The binder covers a mostly helical surface of its target, the type II toxin-antitoxin system death-on-curing family toxin from Brevibacterium. Nonpolar side chains share this surface with charged and polar ones, and the loop at the start of the target chain extends it. The binder is a nanobody (VHH) of 122 residues. Every structure and binding outcome here comes from computation, and none has been measured.

Target sequence: MTIVYLGVEDVIRIHDSEERSGVRDRGILESAVEAPKGGFGGQEYYESLIEKAAALMRGLAQGHPFVDGNKRCAWLSAIVFLQLNDVSIVADQKIAAEFVEITVVKNRGSIAEIAGFLNRHQVLS

Starting nanobody: QVQLVESGGGVVQAGGSLRLSCAASGSNFEDIFSAWYRQAPGNVRRLVAAILWSGEIINYEDSVRGRFTISRDNAENTVSLQMNSLKPEDTAIYYCNVIEFQSDPFKLKDSWGQGTQVTVSS

Structure prediction before any mutation:
């Protein structure tokens, strides 16, 4: 099956659902949204859905494309992307918020670290 | 919050058509995507097609490609599945699914309708 990707408009809708601060840097936003498709020579950097979701989360959280609400937007965008592709992640609010704030942003979390977290919180249907 | 009501299911001869509809009611409705899933007896629920709030249409299951069309009407808060050229293998309970925003800023609610039976006789 073809992988379903979020567009810029979809990510903005996720952001705007709670936070109305607006886009700070559209170029960063576009780069973050396209990161899951990144590659070279016909080969994708991120082959798994979990790695693609990690790339999306990292780009939004670390890139800070919105004035505010980037952490929430990063988390939800990754979760929506995964759910559109039949992968379910469950974590409570405090665990999710702390993961994005500390591991992803403060500690400059890698794709591997983010993917590992998402894998550990994956639930089977 | 939101109540989802499916309609349009029933019994139809192979080669026939049905149109499923899912209407959101009962409260303010804000979603990021809507989908139709189906579940045949003894099987897991599987995605049939999804549509993003932006209007991008997604057909997931190869066996329905070219036969089923998902659409949404944001003014009426409805999502529909037009099913043409129906086959006995399409027999299943069809569920409307939406992902909606919640007051908890890190949660989405995965809302499901009650399901509508589609039976395709040969």
């Amino acid at each position: 099956m073809t992988i379903v990707y979020l567009g810029v408009e979809d990510v903005i809708r996720i952001h705007d659902s709670e936070e109305r601060s607006g886009v700070r840097d559209r170029g960063i936003l576009e780069s973050a949204v396209e990161a899951p498709k990144g590659g070279f020579g016909g080969q994708e950097y991120y082959e798994s859905l979990i790695e693609k979701a990690a790339a999306l989360m990292r780009g939004l959280a670390q890139g800070h494309p919105f004035v505010d609400g980037n952490k929430r937007c990063a988390w939800l965008s990754a979760i929506v992307f995964l759910q559109l592709n039949d992968v379910s992640i469950v974590a409570d609010q405090k665990i999710a918020a702390e993961f994005v704030e500390i591991t992803v942003v403060k500690n400059r979390g890698s794709i591997a670290e983010i993917a590992g977290f998402l894998n550990r919180h994956q639930v089977l249907s | 919050q939101v109540q989802l009501v499916e309609s349009g299911g029933g019994v139809v001869q192979a080669g026939g058509s049905l149109r499923l509809s899912c209407a959101a009611s009962g409260s303010n409705f804000e979603d990021i995507f809507s989908a139709w899933y189906r579940q045949a007896p003894g099987n897991v629920r599987r995605l049939v097609a999804a549509i993003l709030w932006s209007g991008e249409i997604i057909n997931y299951e190869d066996s329905v490609r070219g036969r089923f069309t998902i659409s949404r009407d944001n003014a009426e808060n409805t999502v529909s599945l037009q099913m043409n050229s129906l086959k006995p293998e399409d027999t299943a309970i069809y569920y409307c699914n939406v992902i909606e925003f919640q007051s908890d800023p890190f949660k989405l609610k995965d809302s499901w309708g009650q399901g509508t039976q589609v039976t395709v006789s040969s």

Residues are numbered sequentially along each chain, not by an antibody scheme. At the start, the binder's CDR1 loop lies against target R13, I14, V80 and L84, while CDR2 meets target V4, D10, R13 and L84. CDR3 reaches target I14 and S17 and the helical residues from K71 to A97. Each variant is made from the running best, initially this starting design, and compared with it.

Problem: What happens when the binder takes the CDR2 edit S54D?

Solution: The variant ranks lower. Binder S54 hydrogen bonds to target D10, and with aspartate there the complex has no reliable predicted arrangement. Repulsion between two neighbouring carboxylates is a likely reason. The starting design stays.

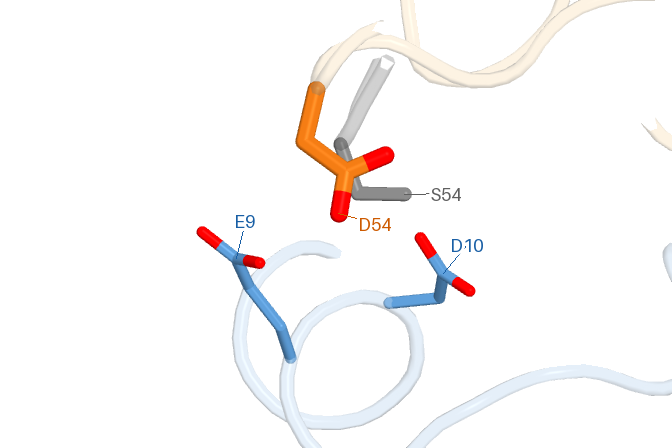
S54D laid onto the earlier design's pose, with the old side chain in gray, the new one in orange and target E9 and D10 in blue. These views use one predicted model apiece and draw its polar contacts as dashes; the discussion ignores those that don't recur across predictions.

Problem: How does the binder fare with I58F in CDR2 and F106G in CDR3?

Solution: Predicted affinity is lower, and neither edit is kept. Binder I58 rests on target V4, while F106 nestles among target K71, R72, W75, Q93, A96 and A97. The variant cannot be placed with confidence. Glycine would leave that pocket empty, a plausible cost, though the bulkier residue at 58 may contribute.

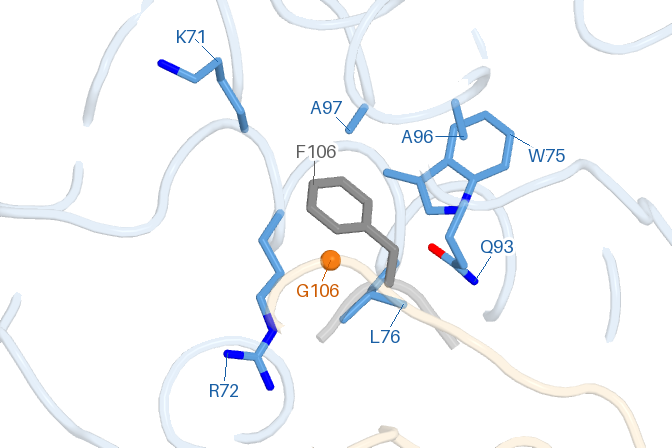
F106G with target K71, R72, W75, L76, Q93, A96 and A97.

Problem: What does F33Q, an amide in place of a ring in CDR1, do?

Solution: It is predicted to diminish binding and is dropped. Binder F33 lies against target L84, whereas the glutamine variant finds no dependable pose. A leucine side chain offers no hydrogen bonds, so it probably suits a nonpolar neighbour better.

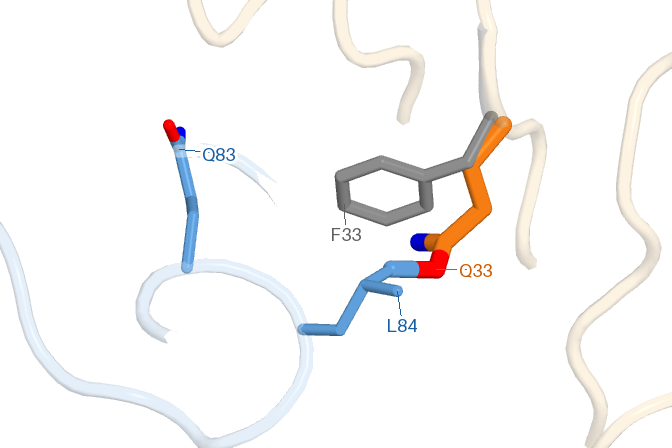
F33Q beside target Q83 and L84.

Problem: What follows from adding a small side chain to CDR2 with G55S?

Solution: This variant is a better predicted binder and becomes the running best. Neither glycine nor serine holds a steady target contact here, so the effect looks indirect, perhaps through the loop's shape. Elsewhere, binder F33 gains contact with target Q83, binder I57 meets target L6, and binder N59 hydrogen bonds to the backbone of target L84. Binder I58 and P105 let go of target V4 and Q93, respectively.

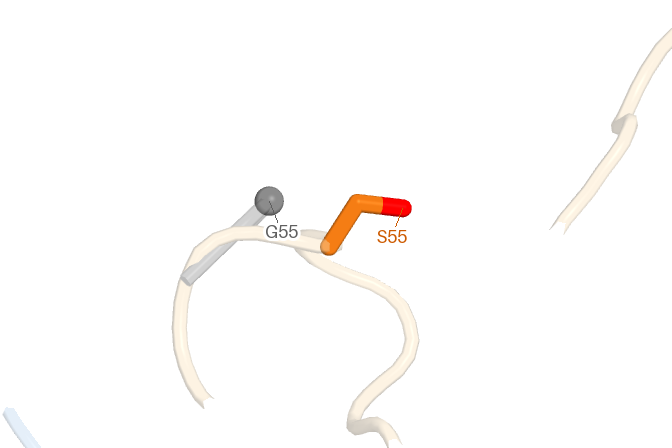
G55S, with no target residue close enough to be drawn.

Problem: How do F29W in CDR1 and F106E in CDR3 work together?

Solution: The pair ranks lower and is set aside. Binder position 29 has no steady target contact with either ring. At 106, glutamate gives up the contacts with target K71, R72, W75 and A97 and makes only a backbone hydrogen bond to Q93. Binder D104 also loses target Q93. The vacated pocket is the likelier cause, although the edits are not separated.

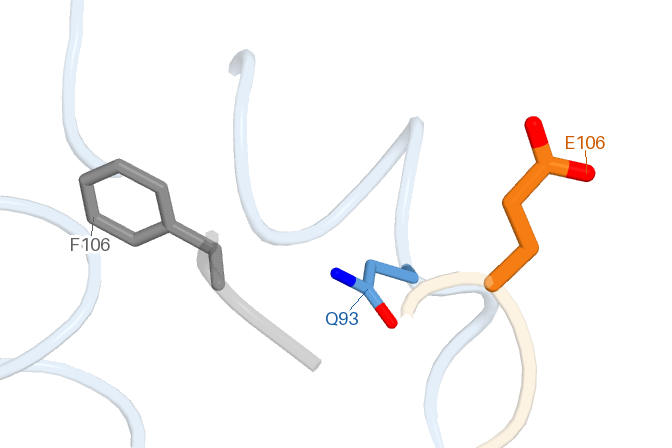
F106E near target Q93, with the old binder laid onto the new pose.

Problem: What comes of D31G in CDR1 combined with F106T?

Solution: The result is a poorer predicted binder, so the running best stands. Binder D31 only grazes target R13, and glycine makes no lasting contact. Binder T106 touches target R72 and hydrogen bonds to Q93, but misses K71, W75 and A97. Threonine seems too small to replace the ring, though the glycine may matter too.

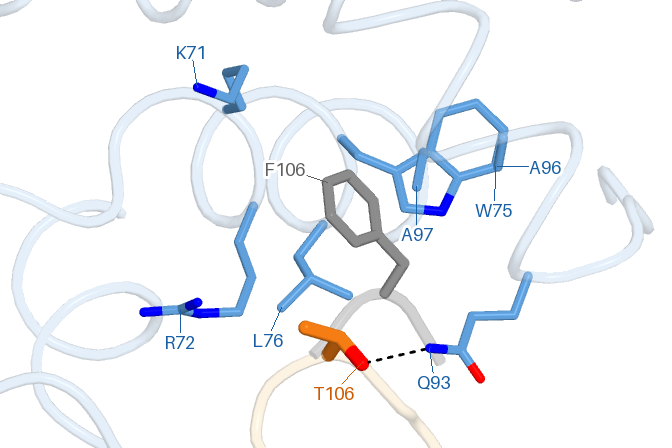
F106T among target K71, R72, W75, L76, Q93, A96 and A97.

Problem: What is the effect of two isoleucines, D31I in CDR1 and F101I in CDR3?

Solution: Predicted affinity is higher, and both edits are carried forward. Binder I31 makes a backbone hydrogen bond to target R13. Binder I101 keeps target S17 but loses the ring's contacts with I14 and L76. Among other shifts, binder L52 settles against target L6 and L84, and binder S54 replaces W53 against target R13. The gain may reflect this wider resettling, and neither edit can claim it alone.

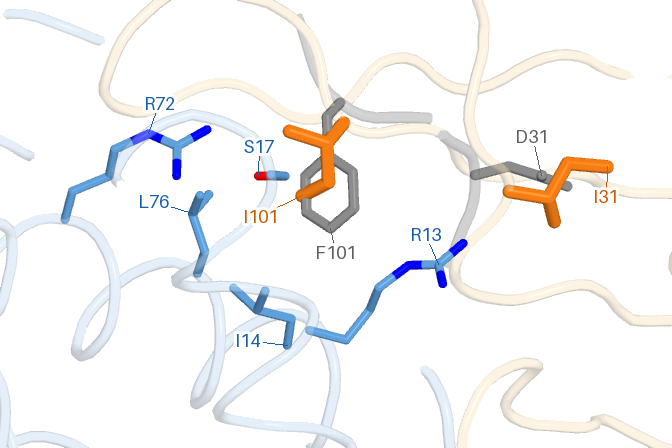
F101I and D31I with target R13, I14, S17, R72 and L76.

Problem: How does S55A in CDR2 fare alongside D104P and P105S in CDR3?

Solution: The variant ranks far lower and is discarded. In the running best, binder S55 now touches target E9 and hydrogen bonds to D10, binder D104 leans on target Q93, and binder P105 makes a backbone hydrogen bond to target R72. No trustworthy pose emerges after the edits. Losing the hydroxyl, moving the rigid proline, or both could be responsible.

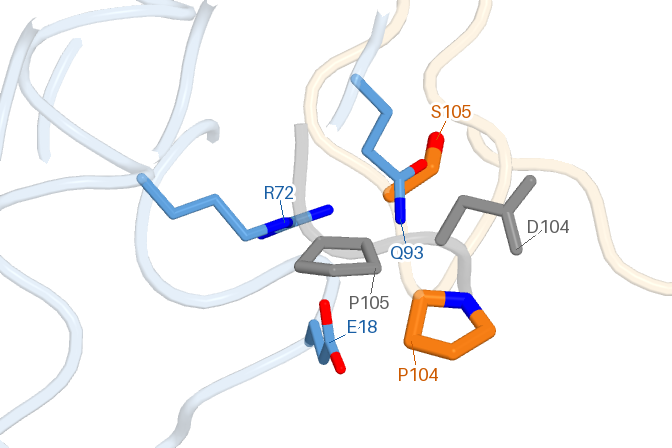
P105S and D104P with target E18, R72 and Q93.

Problem: What does reversing a CDR3 charge with D110K do?

Solution: Predicted affinity is about the same, and the edit is not adopted. Binder D110 only brushes target Q83, whereas lysine lies against it and forms a hydrogen bond. That gain may be offset elsewhere, as binder I31 loses its bond to target R13 and binder D104 leaves target Q93.

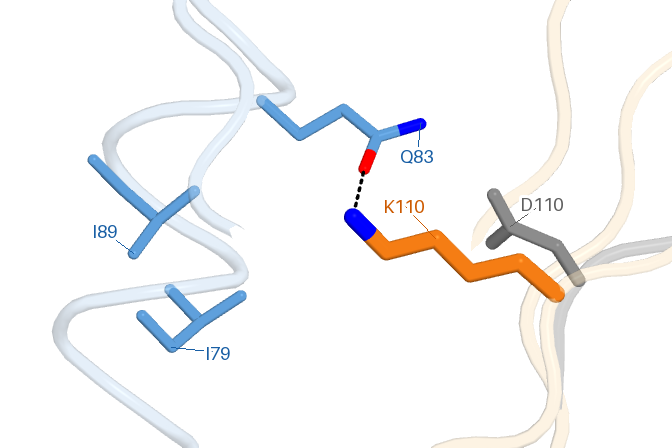
D110K with target I79, Q83 and I89.

Problem: What happens when CDR2 receives both S54K and I57F?

Solution: They are predicted to diminish binding greatly, and neither is retained. Binder S54 sits against target R13, and binder I57 skims target V4 through G7 and D10. The variant's placement is uncertain. Lysine would bring positive charge near the arginine, and phenylalanine might crowd the target's loop, but either explanation is an inference.

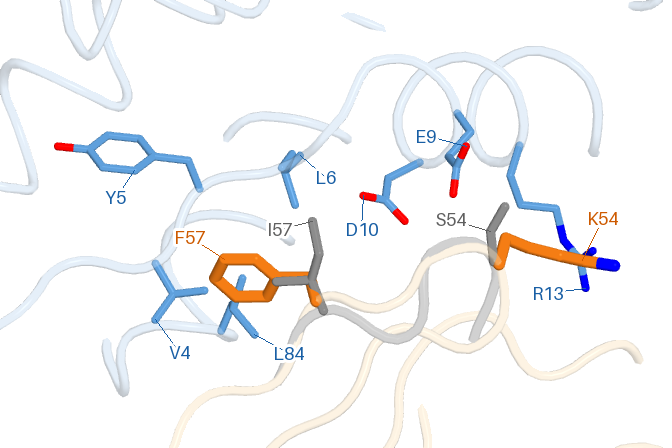
I57F and S54K laid onto the earlier design's pose, with target V4, Y5, L6, E9, D10, R13 and L84.

Problem: How does the binder respond to F33Y in CDR1 and S55T in CDR2?

Solution: It becomes a far poorer predicted binder, and the running best is unchanged. Binder Y33 keeps target Q83 and hydrogen bonds to its backbone, but loses L84. Binder T55 still touches target E9 and bonds to D10, yet lacks serine's backbone hydrogen bond. The bond from binder I31 to target R13 also disappears. One or both sites may have little tolerance for an added hydroxyl or methyl group.

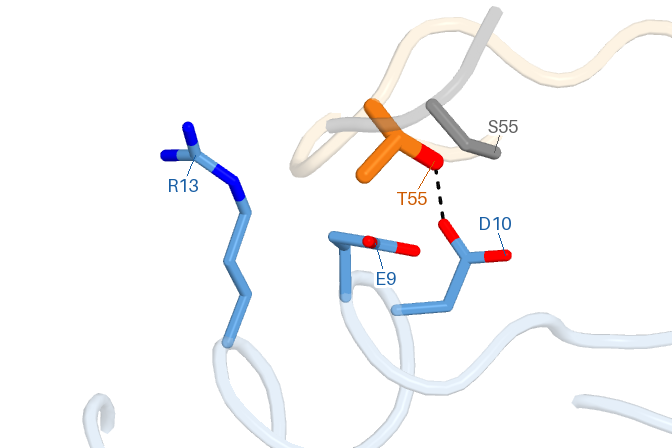
S55T with target E9, D10 and R13.

Problem: What results from N59R in CDR2 with S103N in CDR3?

Solution: This variant ranks lower and is left behind. Binder R59 keeps asparagine's contacts with target V4 and the L84 backbone, reaches M1, and hydrogen bonds to N85 and the T2 backbone. Binder position 103 loses a faint touch on target E18. The richer contacts at 59 do not explain the result, though losses elsewhere might: binder I31 gives up its bond to target R13, and binder L52 leaves target L6 and D10.

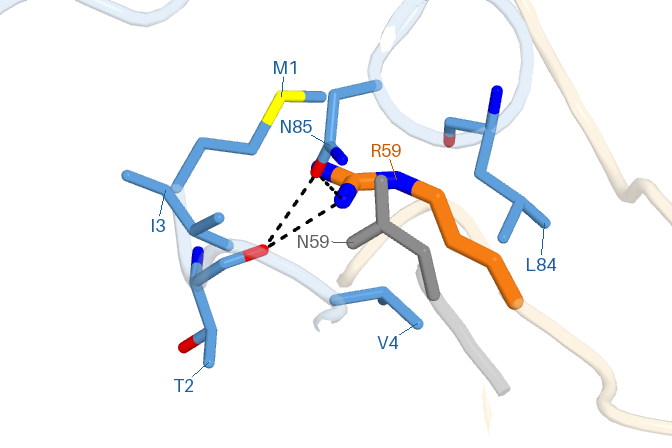
N59R with target M1, T2, I3, V4, L84 and N85.

Problem: What about a shorter side chain at the same position, N59S?

Solution: Predicted affinity is far lower, so asparagine stays. Binder N59 rests on target V4 and hydrogen bonds to the L84 backbone, and with serine no convincing complex is predicted. Serine is probably too short to serve both partners.

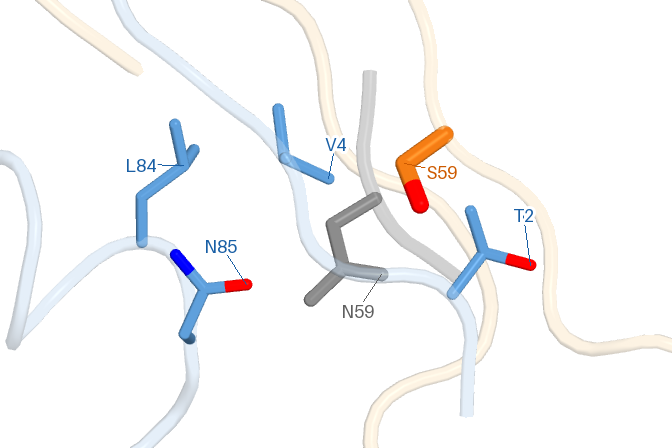
N59S with target T2, V4, L84 and N85.

Problem: How does I57M, an unbranched side chain in CDR2, compare?

Solution: It ranks lower and is not kept. Binder I57 lightly borders target V4 through G7 and D10, while methionine settles on V4 alone. Binder D104 loses target Q93, but other contacts appear, including binder I101 with target L76. These mixed changes give no clear reason for the drop.

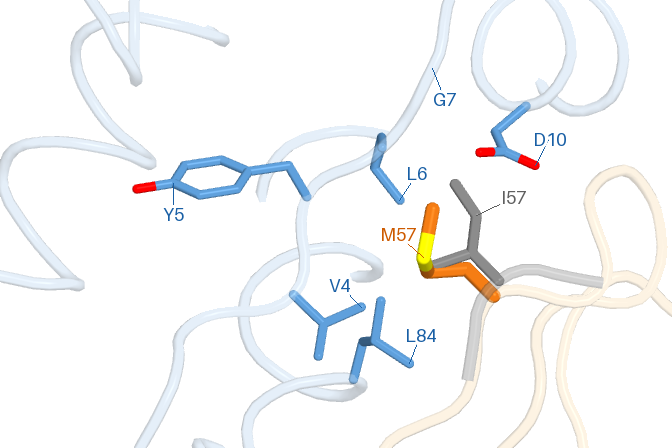
I57M with target V4, Y5, L6, G7, D10 and L84.

Problem: What does removing a CDR3 side chain with D104G do?

Solution: The edit is predicted to boost binding and joins the running best. Aspartate lies against target Q93, whereas glycine only just reaches target E18 and R72. Contacts alone do not account for the gain. Glycine may let the loop turn more easily just before binder P105 and F106.

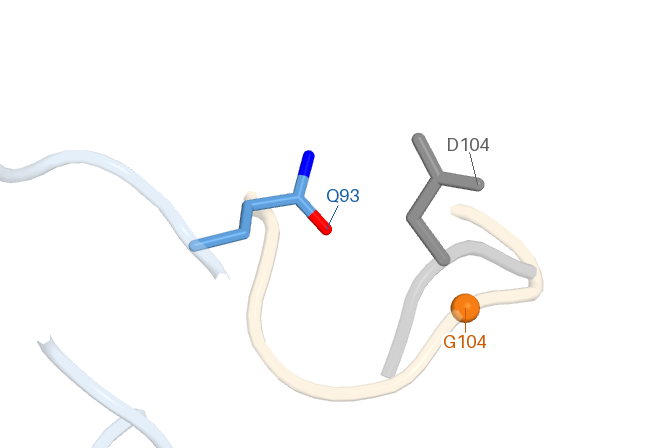
D104G beside target Q93.

Problem: What is the outcome of I58A in CDR2 with F106Y in CDR3?

Solution: The variant ranks higher, and both edits go forward. Binder position 58 has only glancing contact with target V4, before and after. Tyrosine at 106 keeps the ring's contacts with target K71, R72, W75, A97 and V100 and adds A96. The pocket appears to accept either aromatic residue, but this pair alone cannot show which edit helps.

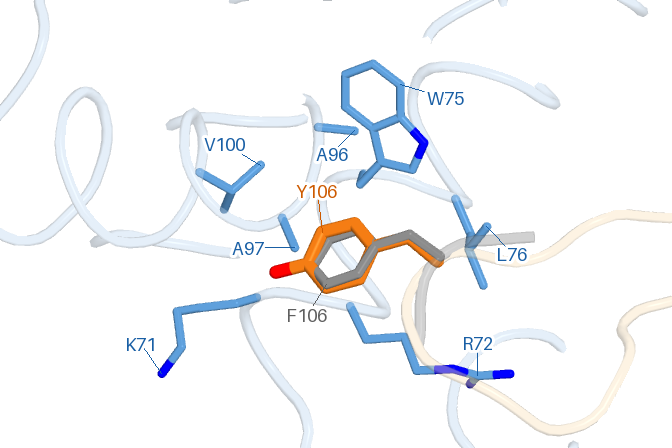
F106Y among target K71, R72, W75, L76, A96, A97 and V100.

Problem: What happens if Y106F restores phenylalanine while binder A58 remains?

Solution: Predicted affinity is essentially unchanged, and the running best keeps tyrosine. Both rings touch the same target residues, A96 included. The hydroxyl therefore seems dispensable, which points to I58A as the source of the previous gain, for a reason its contacts do not reveal.

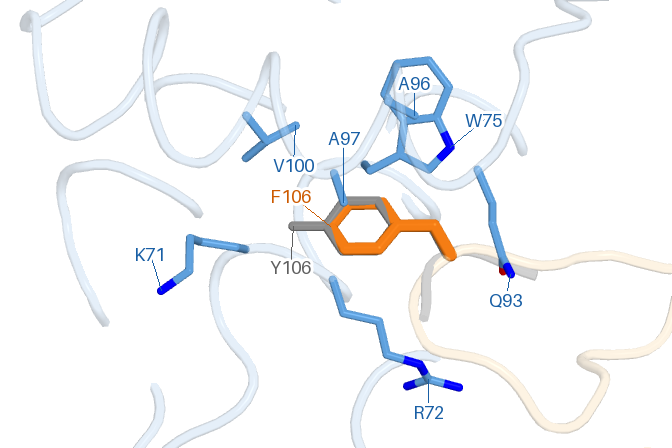
Y106F among target K71, R72, W75, Q93, A96, A97 and V100.

Problem: How does Y106F fare when joined by F33L in CDR1 and Q102K in CDR3?

Solution: This combination is a better predicted binder and becomes the running best. Binder L33 preserves the contacts with target Q83 and L84. Binder K102 skirts target S17 and E18, where glutamine skirts E18 and R72, and its positive charge may suit the glutamate. Binder F106 holds its pocket and adds backbone hydrogen bonds to target W75 and Q93. Among other gains and losses, binder I32 picks up target I14 and V80. Since Y106F alone changes little, the benefit probably involves one or both of the other edits.

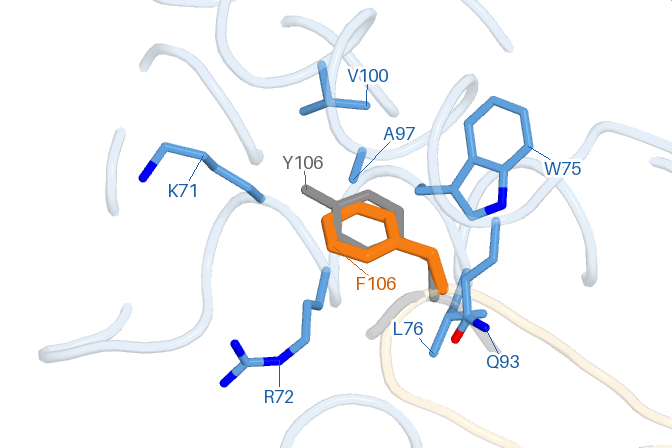
Y106F among target K71, R72, W75, L76, Q93, A97 and V100.

That variant is the overall best. It carries D31I, F33L, G55S, I58A, F101I, Q102K and D104G, ranks far higher than the starting design, and has a confidently predicted interface.

Final nanobody: QVQLVESGGGVVQAGGSLRLSCAASGSNFEIILSAWYRQAPGNVRRLVAAILWSSEIANYEDSVRGRFTISRDNAENTVSLQMNSLKPEDTAIYYCNVIEIKSGPFKLKDSWGQGTQVTVSS

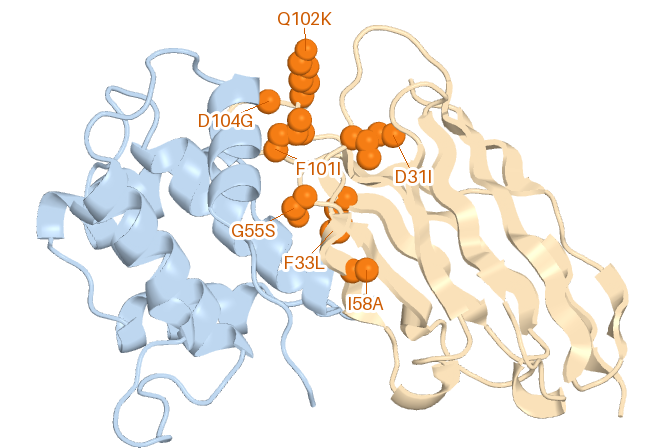
The whole final complex, with the target in pale blue, the binder in pale orange and the side chains that differ from the start as orange spheres.

Against this target, the predictions favor an aromatic ring at binder position 106, either phenylalanine or tyrosine, in the pocket lined by target K71, R72, W75, A96, A97 and V100. They also favor nonpolar cover for target L6, I14, L76, I79, V80 and L84, supplied by binder I32, L33, L52, I101 and L108. At binder position 33, leucine or phenylalanine maintains the contact with target L84.

The polar contacts appear to depend on size as well as chemistry. The predictions favor serines at binder positions 54 and 55 to hydrogen bond with target D10, and asparagine at 59 to reach the backbone of target L84. Binder E30 adds a salt bridge to target R13 in the final model. Where contact is light, alanine at binder position 58, glycine at 104 and isoleucine at 57 are preferred.

On the same predicted evidence, avoid an acid at binder position 54, glutamine at 33, methionine at 57 and serine at 59. Losing the ring at 106, replacing serine at 55, and introducing tyrosine at 33, lysine at 54, phenylalanine at 57 or arginine at 59 also look unfavorable, as does moving the proline from 105 to 104, although these occur only alongside other edits.